Biochemist: A phenylalanine sits on a surface helix of HyCI, the hydrogenase 3 maturation endopeptidase from Euryarchaeota, and an 89-residue minibinder is modelled against it.

The target is: MVDMVLGIGNTLNGDDGVGCYVARHLEKTGWISLDCGTVPENFTGIVRRERPDLLVLVDAADMHLPPGEYRIIPGNLIEEVGTGTHALPLSHLIDFLAPVAGEILFIGIQPGSLGTGDPLSGKVKRSGDEVIRIIGERRLDSIRVLETGKDMD

The starting binder is: NEKKEKKEFLKNLLTNAIEKLLDFEKNLKSIENPKENLEDLEENIDFILEYAKKEEEKLDDDDDEEDVDVDYFTHSKKKTVSSIYKKLQ

Computed backbone of the complex, before any changes:
Amino acid sequence: MVDMVLGIGNTLNGDDGVGCYVARHLEKTGWISLDCGTVPENFTGIVRRERPDLLVLVDAADMHLPPGEYRIIPGNLIEEVGTGTHALPLSHLIDFLAPVAGEILFIGIQPGSLGTGDPLSGKVKRSGDEVIRIIGERRLDSIRVLETGKDMD
Amino acid sequence: NEKKEKKEFLKNLLTNAIEKLLDFEKNLKSIENPKENLEDLEENIDFILEYAKKEEEKLDDDDDEEDVDVDYFTHSKKKTVSSIYKKLQ
């Protein structure tokens, strides 16, 4: 059984690169991790061929939380979060990929610094490292689910 | 709005698919197992075209913005694939 991670983001814009960071640094048997940059739509052919039971998308997301916080973003909230400088909303990508994957999870990581040329901030990098560990250990149920009233208020 | 975002998503999906096919043609001599890899690429593009056609049929097309012309991309794919097969002969 092969599961997949798509890391999404723009590494030229500080913490917006955290999804790419996660994908590049996840090295674990049973996972195919792909650094998609800003064009995850270019990787749909690989997802369709692999037909993963679990597809995990990782991206920076403005959830109105402190930098470094991370959540599973449920489908009904995907259009409510800001995904930084990405050209395309992830909801359309998820709709396109739904028939070719068993379960799709979206992990958003709250960015702090988005400046052109900025490195990942220390806090967001540490959160990326935590997410890598959680994915590799298959403990995704330990990640809190984003809630409108508790988190985005 | 959501319709504008969906049209942009479809256009980008189709444009990127055709660009991959054109890059394949441009780099054909350096591609290992080009017939097998072309068949894989064709299958993925056809999947994208099928999805885009279904989604475009759901969209109201009386907007002033240019609609996604899925047929244009279908013809572009067929033309480029035909060109690649001629080069592989």
């Amino acid at each position: 059984m092969v599961d997949m991670v798509l890391g999404i983001g723009n590494t030229l814009n500080g913490d917006d690169g955290v999804g790419c960071y996660v994908a590049r640094h996840l090295e674990k048997t049973g996972w195919i991790s792909l650094d998609c940059g800003t064009v995850p739509e270019n990787f749909t052919g690989i997802v369709r061929r692999e037909r993963p039971d679990l597809l995990v998308l990782v991206d920076a997301a403005d959830m109105h939380l402190p930098p470094g916080e991370y959540r599973i973003i449920p489908g009904n909230l995907i259009e409510e979060v800001g995904t930084g400088t990405h050209a395309l909303p992830l909801s359309h990508l998820i709709d396109f990929l739904a028939p070719v994957a068993g379960e799709i999870l979206f992990i958003g990581i709250q960015p702090g610094s988005l400046g052109t040329g900025d490195p990942l901030s220390g806090k967001v990098k540490r959160s990326g490292d935590e997410v890598i560990r959680i994915i590799g250990e298959r403990r995704l149920d330990s990640i809190r689910v984003l809630e409108t009233g508790k988190d985005m208020d | 709005n959501e319709k504008k975002e969906k049209k942009e998503f479809l256009k980008n999906l189709l444009t990127n698919a055709i660009e991959k096919l054109l890059d394949f043609e441009k780099n054909l001599k350096s591609i290992e197992n080009p017939k097998e890899n072309l068949e894989d690429l064709e299958e993925n593009i056809d999947f994208i075209l099928e999805y885009a056609k279904k989604e475009e049929e759901k969209l109201d097309d009386d907007d002033d913005e240019e609609d996604v012309d899925v047929d244009y991309f279908t013809h572009s794919k067929k033309k480029t694939v035909s060109s690649i097969y001629k080069k592989l002969q």

How do they meet?

Structural biologist: All structures and binding effects here are computed, with no experimental measurements behind them. That phenylalanine, target F96, touches binder F9 and L13 from helix 1, and F47, I48 and Y51 from helix 2. Around it lie the target's basic R48 and R49 and acidic E79 and D95. Each design is compared with the reference, the best so far, which is initially the starting binder.

Biochemist: What does F47Y do?

Structural biologist: Predicted affinity falls. Binder F47 rests against target R48, F96 and V100, but the tyrosine version has no reliable placement, so contacts cannot tell us why an added hydroxyl costs anything. The reference stays.

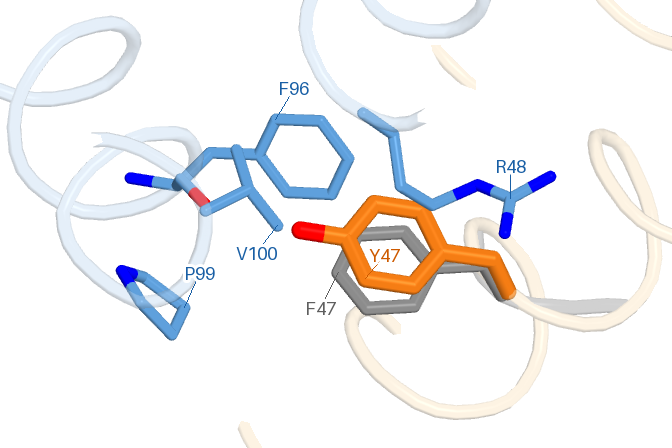
F47Y, overlaid on the earlier pose, near target R48, F96, P99 and V100, with the old side chain gray, the new one orange and target residues blue. Only one of the repeated predictions is pictured each time, with dashes for its possible hydrogen bonds; some don't hold up in repeat predictions, and the text doesn't count them.

Biochemist: And E5R+K6M+K20N+F47V?

Structural biologist: Predicted affinity falls here too. In the reference, binder E5 grazes target P89 and H92, K6 pairs with target D95, and K20 hydrogen-bonds to the backbone of target N42. These all change along with the F47 ring, and the resulting pose is uncertain. No single swap can be blamed, and none is kept.

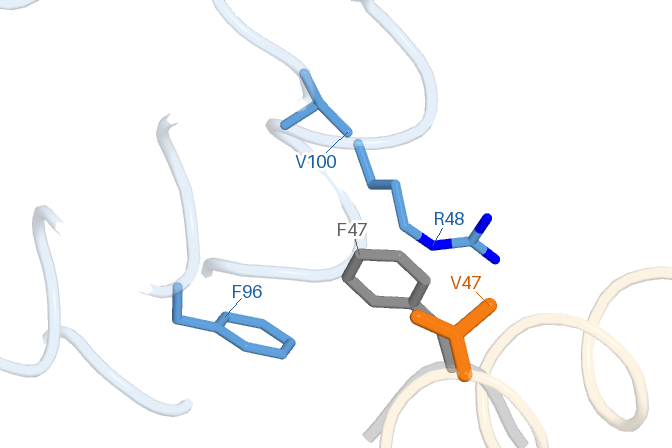
F47V beside target R48, F96 and V100.

Biochemist: What about H75K?

Structural biologist: Predicted affinity is essentially unchanged, so we keep the reference. Neither residue at this helix 3 position holds on to the target. Elsewhere, binder E43 loses its salt bridge to target R48, with little apparent consequence.

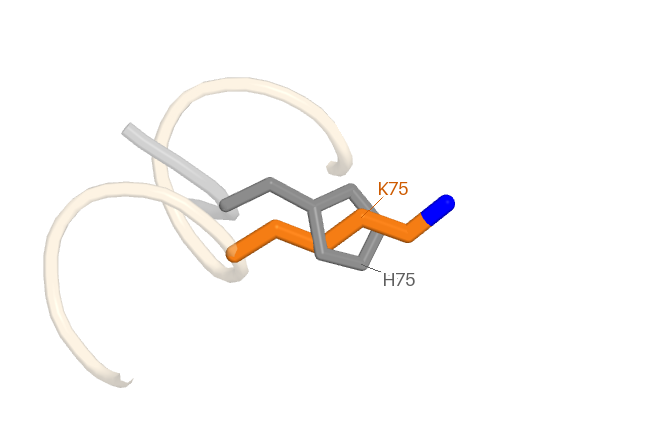
H75K, with no target residue close enough to draw.

Biochemist: How does E5S fare?

Structural biologist: Predicted affinity rises, making this the reference. Where the glutamate only brushed target P89 and H92, serine hydrogen-bonds to H92, and binder E8 now settles against target L88. A short polar side chain probably suits this close approach to the histidine.

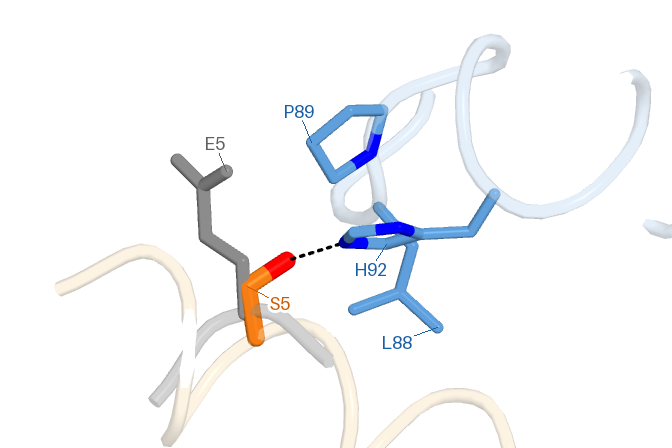
E5S with target L88, P89 and H92.

Biochemist: What happens with F47D?

Structural biologist: There is a large fall in predicted affinity, and the swap is dropped. Aspartate forms a salt bridge with target R48 but gives up target F96 and V100. The charge pair apparently cannot replace a ring covering that nonpolar surface.

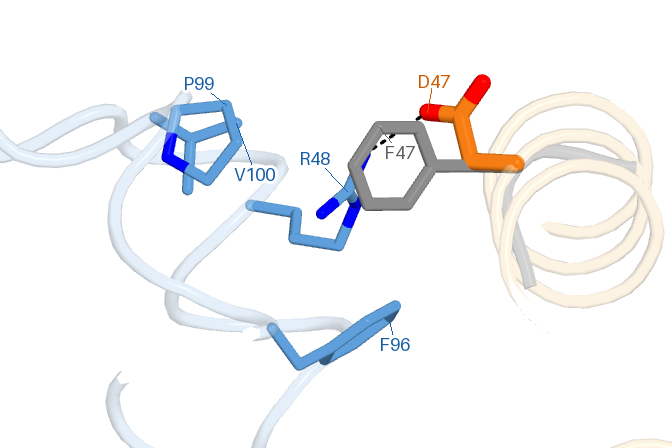
F47D near target R48, F96, P99 and V100.

Biochemist: And F9I+K20R+N44T+I48W?

Structural biologist: Predicted affinity falls sharply, and the binder sits differently. Binder F9 lay among target L88, H92, L93 and F96, whereas isoleucine finds no lasting partner. Binder W48 meets target E41 instead of F96, and R20 only skims target N42, though the new threonine hydrogen-bonds to it. Lost hydrophobic packing is a plausible cause, but the swaps are confounded. The reference stands.

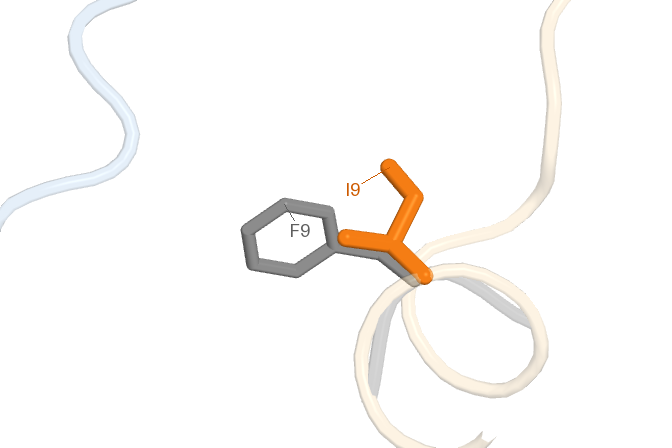
F9I, with the old binder overlaid on the new pose and no target residue near enough to draw.

Biochemist: What does F47L give?

Structural biologist: Predicted affinity falls a long way, so F47 stays. Leucine still touches target R48 but misses F96 and V100, and a new salt bridge from binder D40 to target R49 does not compensate. Being hydrophobic seems insufficient without the reach of a ring.

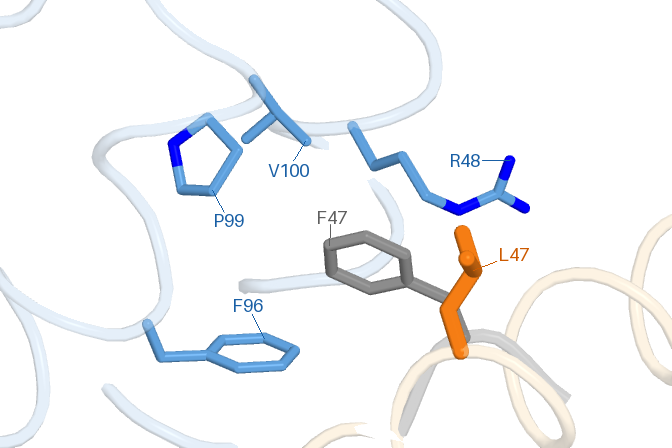
F47L alongside target R48, F96, P99 and V100.

Biochemist: How about F9E?

Structural biologist: Predicted affinity falls steeply, and we discard it. No trustworthy pose emerges. The phenylalanine occupies a largely nonpolar patch, where a carboxylate would presumably shed water and get little in return.

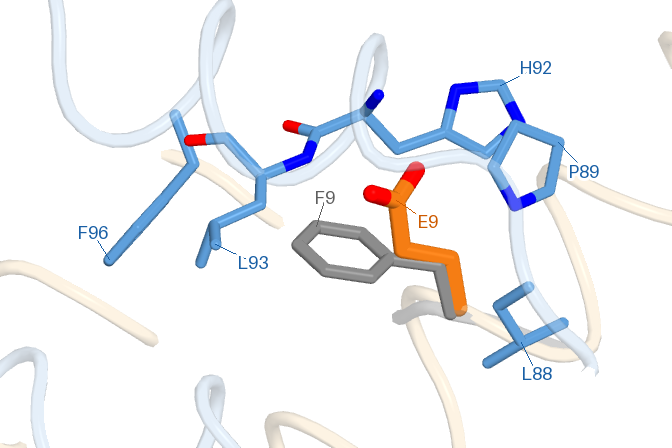
F9E, overlaid on the earlier pose, among target L88, P89, H92, L93 and F96.

Biochemist: And K20Q?

Structural biologist: Predicted affinity holds about level, and the reference is unchanged. Glutamine barely reaches target N42, losing the lysine's packing and its hydrogen bond to that backbone. This suggests the contact contributes little.

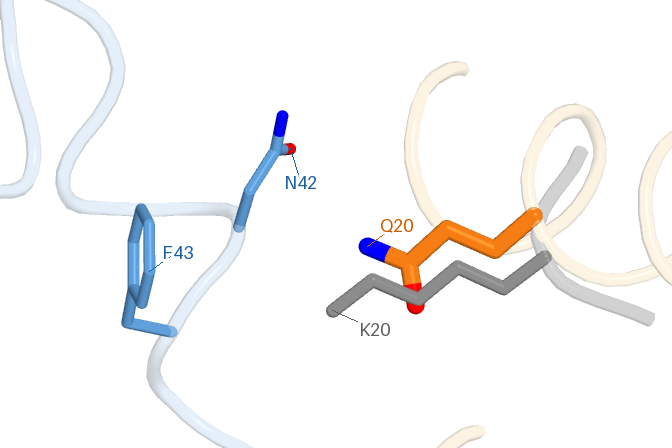
K20Q next to target N42 and F43.

Biochemist: What comes of N44R?

Structural biologist: A large fall in predicted affinity rules it out. Binder N44, on helix 2, lightly touches target T44, G45 and R48. The arginine version cannot be placed with confidence, but a long positive side chain near target R48 and R49 could bring both crowding and repulsion.

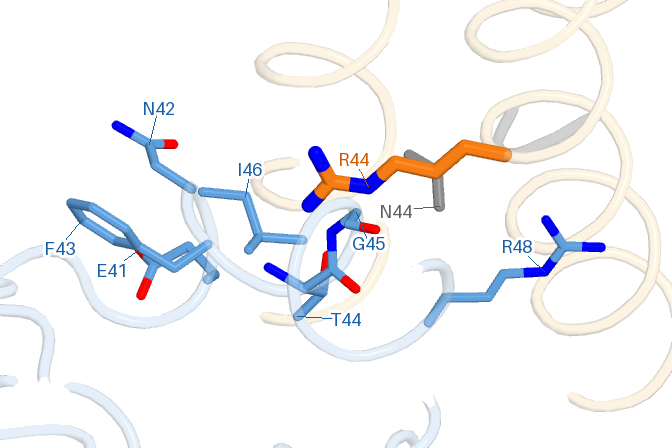
N44R, overlaid on the earlier pose, near target residues including T44, G45 and R48.

Biochemist: What about L13M?

Structural biologist: Predicted affinity hardly moves, so leucine remains. Methionine keeps the contact with target F96 and adds target E41 and T44. Binder F9 also reaches E41, while binder N16 loses its hydrogen bond to target N42. Gains and losses may simply cancel.

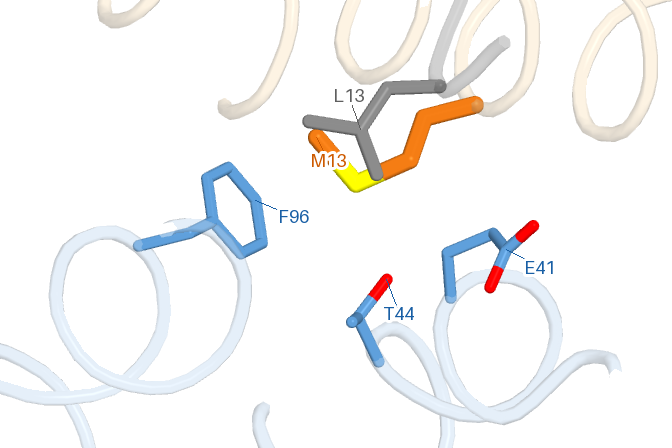
L13M with target E41, T44 and F96.

Biochemist: And N44D?

Structural biologist: Predicted affinity rises. Aspartate is about the size of asparagine, yet turns glancing contacts into salt bridges with target R48 and R49. Taken with N44R, this points to charge complementarity. The reference now carries E5S+N44D.

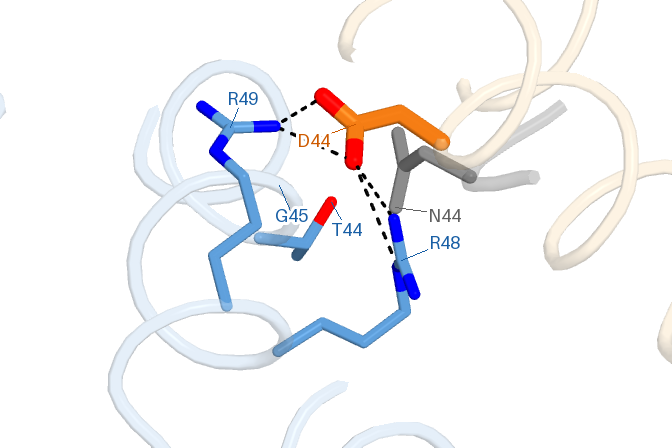
N44D facing target T44, G45, R48 and R49.

Biochemist: How does E2K+D40E+E43Y+Y51M compare?

Structural biologist: Predicted affinity is about the same, although the pose shifts. Binder K2 removes a like charge near target E79 but finds no steady partner, and E40 pairs with target R49. Binder Y43 trades a salt bridge to target R48 for packing on target T44, G45, R48 and F96. Binder M51 lies on target L88 and H92, where the tyrosine met D95 and F96. Nothing is carried forward.

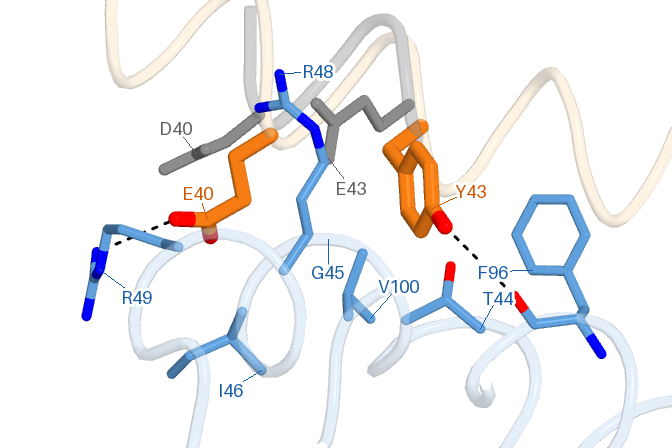
E43Y+D40E near target G45, R48, R49 and F96, with the old binder overlaid on the new pose.

Biochemist: What does F9L do?

Structural biologist: Predicted affinity falls heavily, and F9 stays. Leucine retains target L88 and H92 but loses L93 and F96. Binder L13 picks up target E41, but the S5 hydrogen bond and binder N12's contact with target L88 disappear. The full ring probably both fills the patch and steadies its helix 1 neighbours.

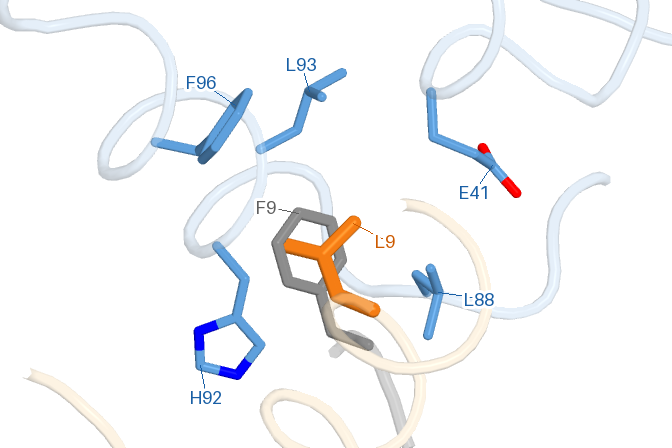
F9L among target E41, L88, H92, L93 and F96.

Biochemist: And K6L?

Structural biologist: No real change in predicted affinity, so the lysine stays. Leucine gives up the salt bridge to target D95, but still lies against target H92, with a backbone hydrogen bond to it. Binder L13 gains target E41, and binder D40 pairs with target R49. The lysine's charge looks dispensable here.

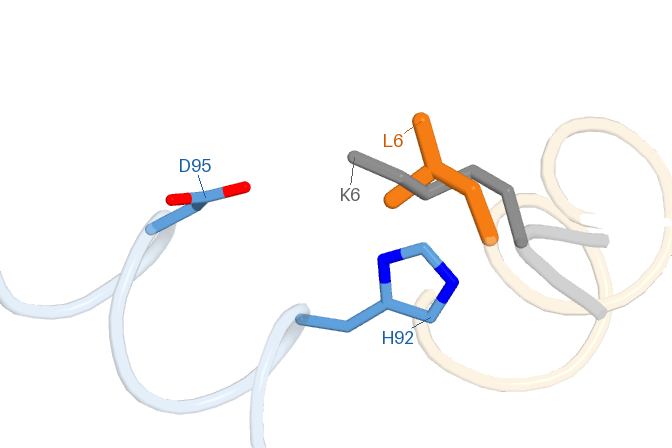
K6L beside target H92 and D95.

Biochemist: What about N12R+L13G+K20Q+E43L?

Structural biologist: Predicted affinity falls markedly, and the set is rejected. Binder R12 keeps target L88 and gains a salt bridge to target E41, but G13 has no side chain to cover target F96. Binder Q20 and L43 only graze target N42 and R48, respectively, and the salt bridges from binder E43 and K6 go. Glycine, which also destabilises helices, is a suspect, though only K20Q has a solo result, and that is neutral.

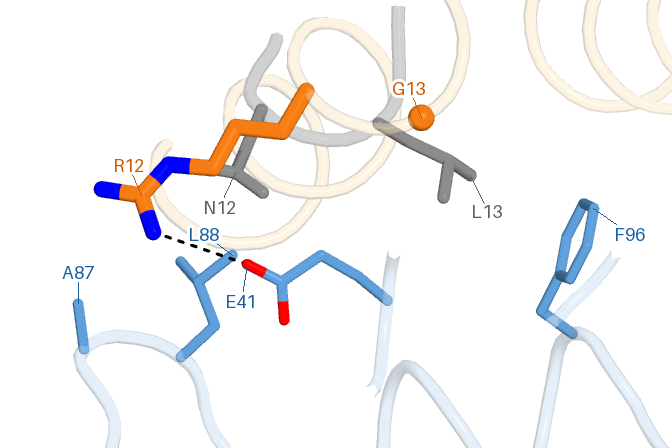
N12R+L13G near target E41, A87, L88 and F96.

Biochemist: How does E2R+T15N+D40F+F47Y fare?

Structural biologist: Predicted affinity rises, and this becomes the reference. Binder E2 sat near the like-charged target E79. Arginine instead forms salt bridges with target E79 and D95, hydrogen-bonds to S91 and leans on H92. Binder F40 rests on target R49 as D40 did, Y47 keeps the phenylalanine's partners, and position 15 still makes no lasting contact. Binder L13 gains target E41, while binder E43 loses its salt bridge. E2R is the tempting explanation, but it is not isolated. F47Y alone lowers predicted affinity in the starting binder, so here it may be helped by its surroundings or merely carried along.

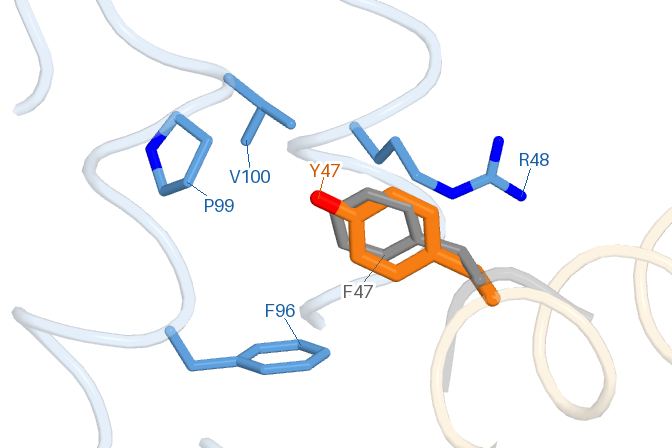
F47Y against target R48, F96, P99 and V100.

Biochemist: And F9V+N12L+N16Y+I48V?

Structural biologist: Predicted affinity falls by a wide margin, so the reference holds. No dependable pose is found. The swaps shrink binder F9 and I48, both partners of target F96, and alter N12, beside target L88, and N16, near target E41 and N42. Losing the F9 ring fits the earlier results, but the others may contribute.

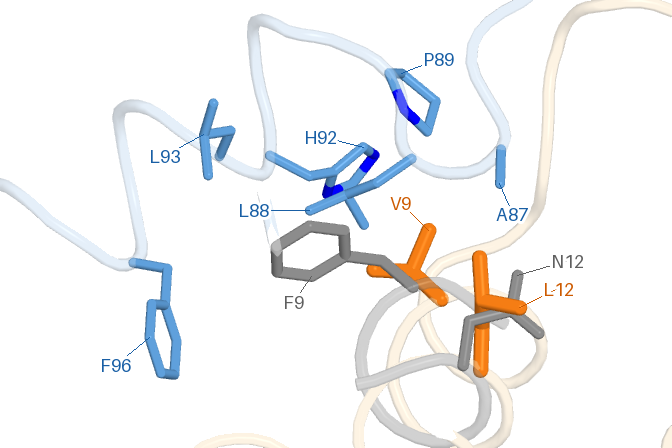
F9V+N12L near target L88, H92, L93 and F96.

Biochemist: Which design comes out best overall?

Structural biologist: The one carrying E2R+E5S+T15N+D40F+N44D+F47Y. Its predicted affinity is far above that of the start, and its interface is confidently modelled.

Its sequence is: NRKKSKKEFLKNLLNNAIEKLLDFEKNLKSIENPKENLEFLEEDIDYILEYAKKEEEKLDDDDDEEDVDVDYFTHSKKKTVSSIYKKLQ

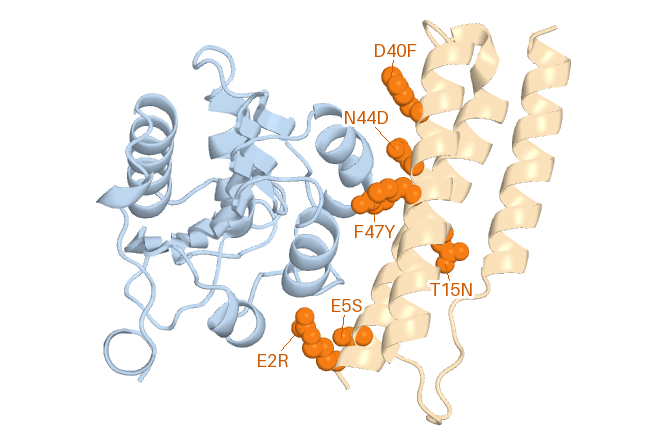
The whole final complex, with the target pale blue, the binder pale orange and side chains that differ from the start as orange spheres.

Biochemist: So what does this target want from a binder?

Structural biologist: The predictions favor a hydrophobic core around target F96, flanked by matched charges. Binder position 9 wants phenylalanine, spanning target L88, H92, L93 and F96. Position 47 wants an aromatic ring across target R48, F96 and V100, with tyrosine supported only alongside other swaps. Leucine or methionine at 13, with I48 and Y51, completes the cover.

At the edges, they favor aspartate at binder 44 for target R48 and R49, serine at 5 for target H92 and, less certainly, arginine at 2 for target E79 and D95. Binder positions 6, 20 and 75 tolerate the single swaps tried. Avoid smaller aliphatic or acidic side chains at 9 and 47, arginine at 44 and probably glycine at 13. In these models, a new salt bridge does not make up for uncovering the hydrophobic core.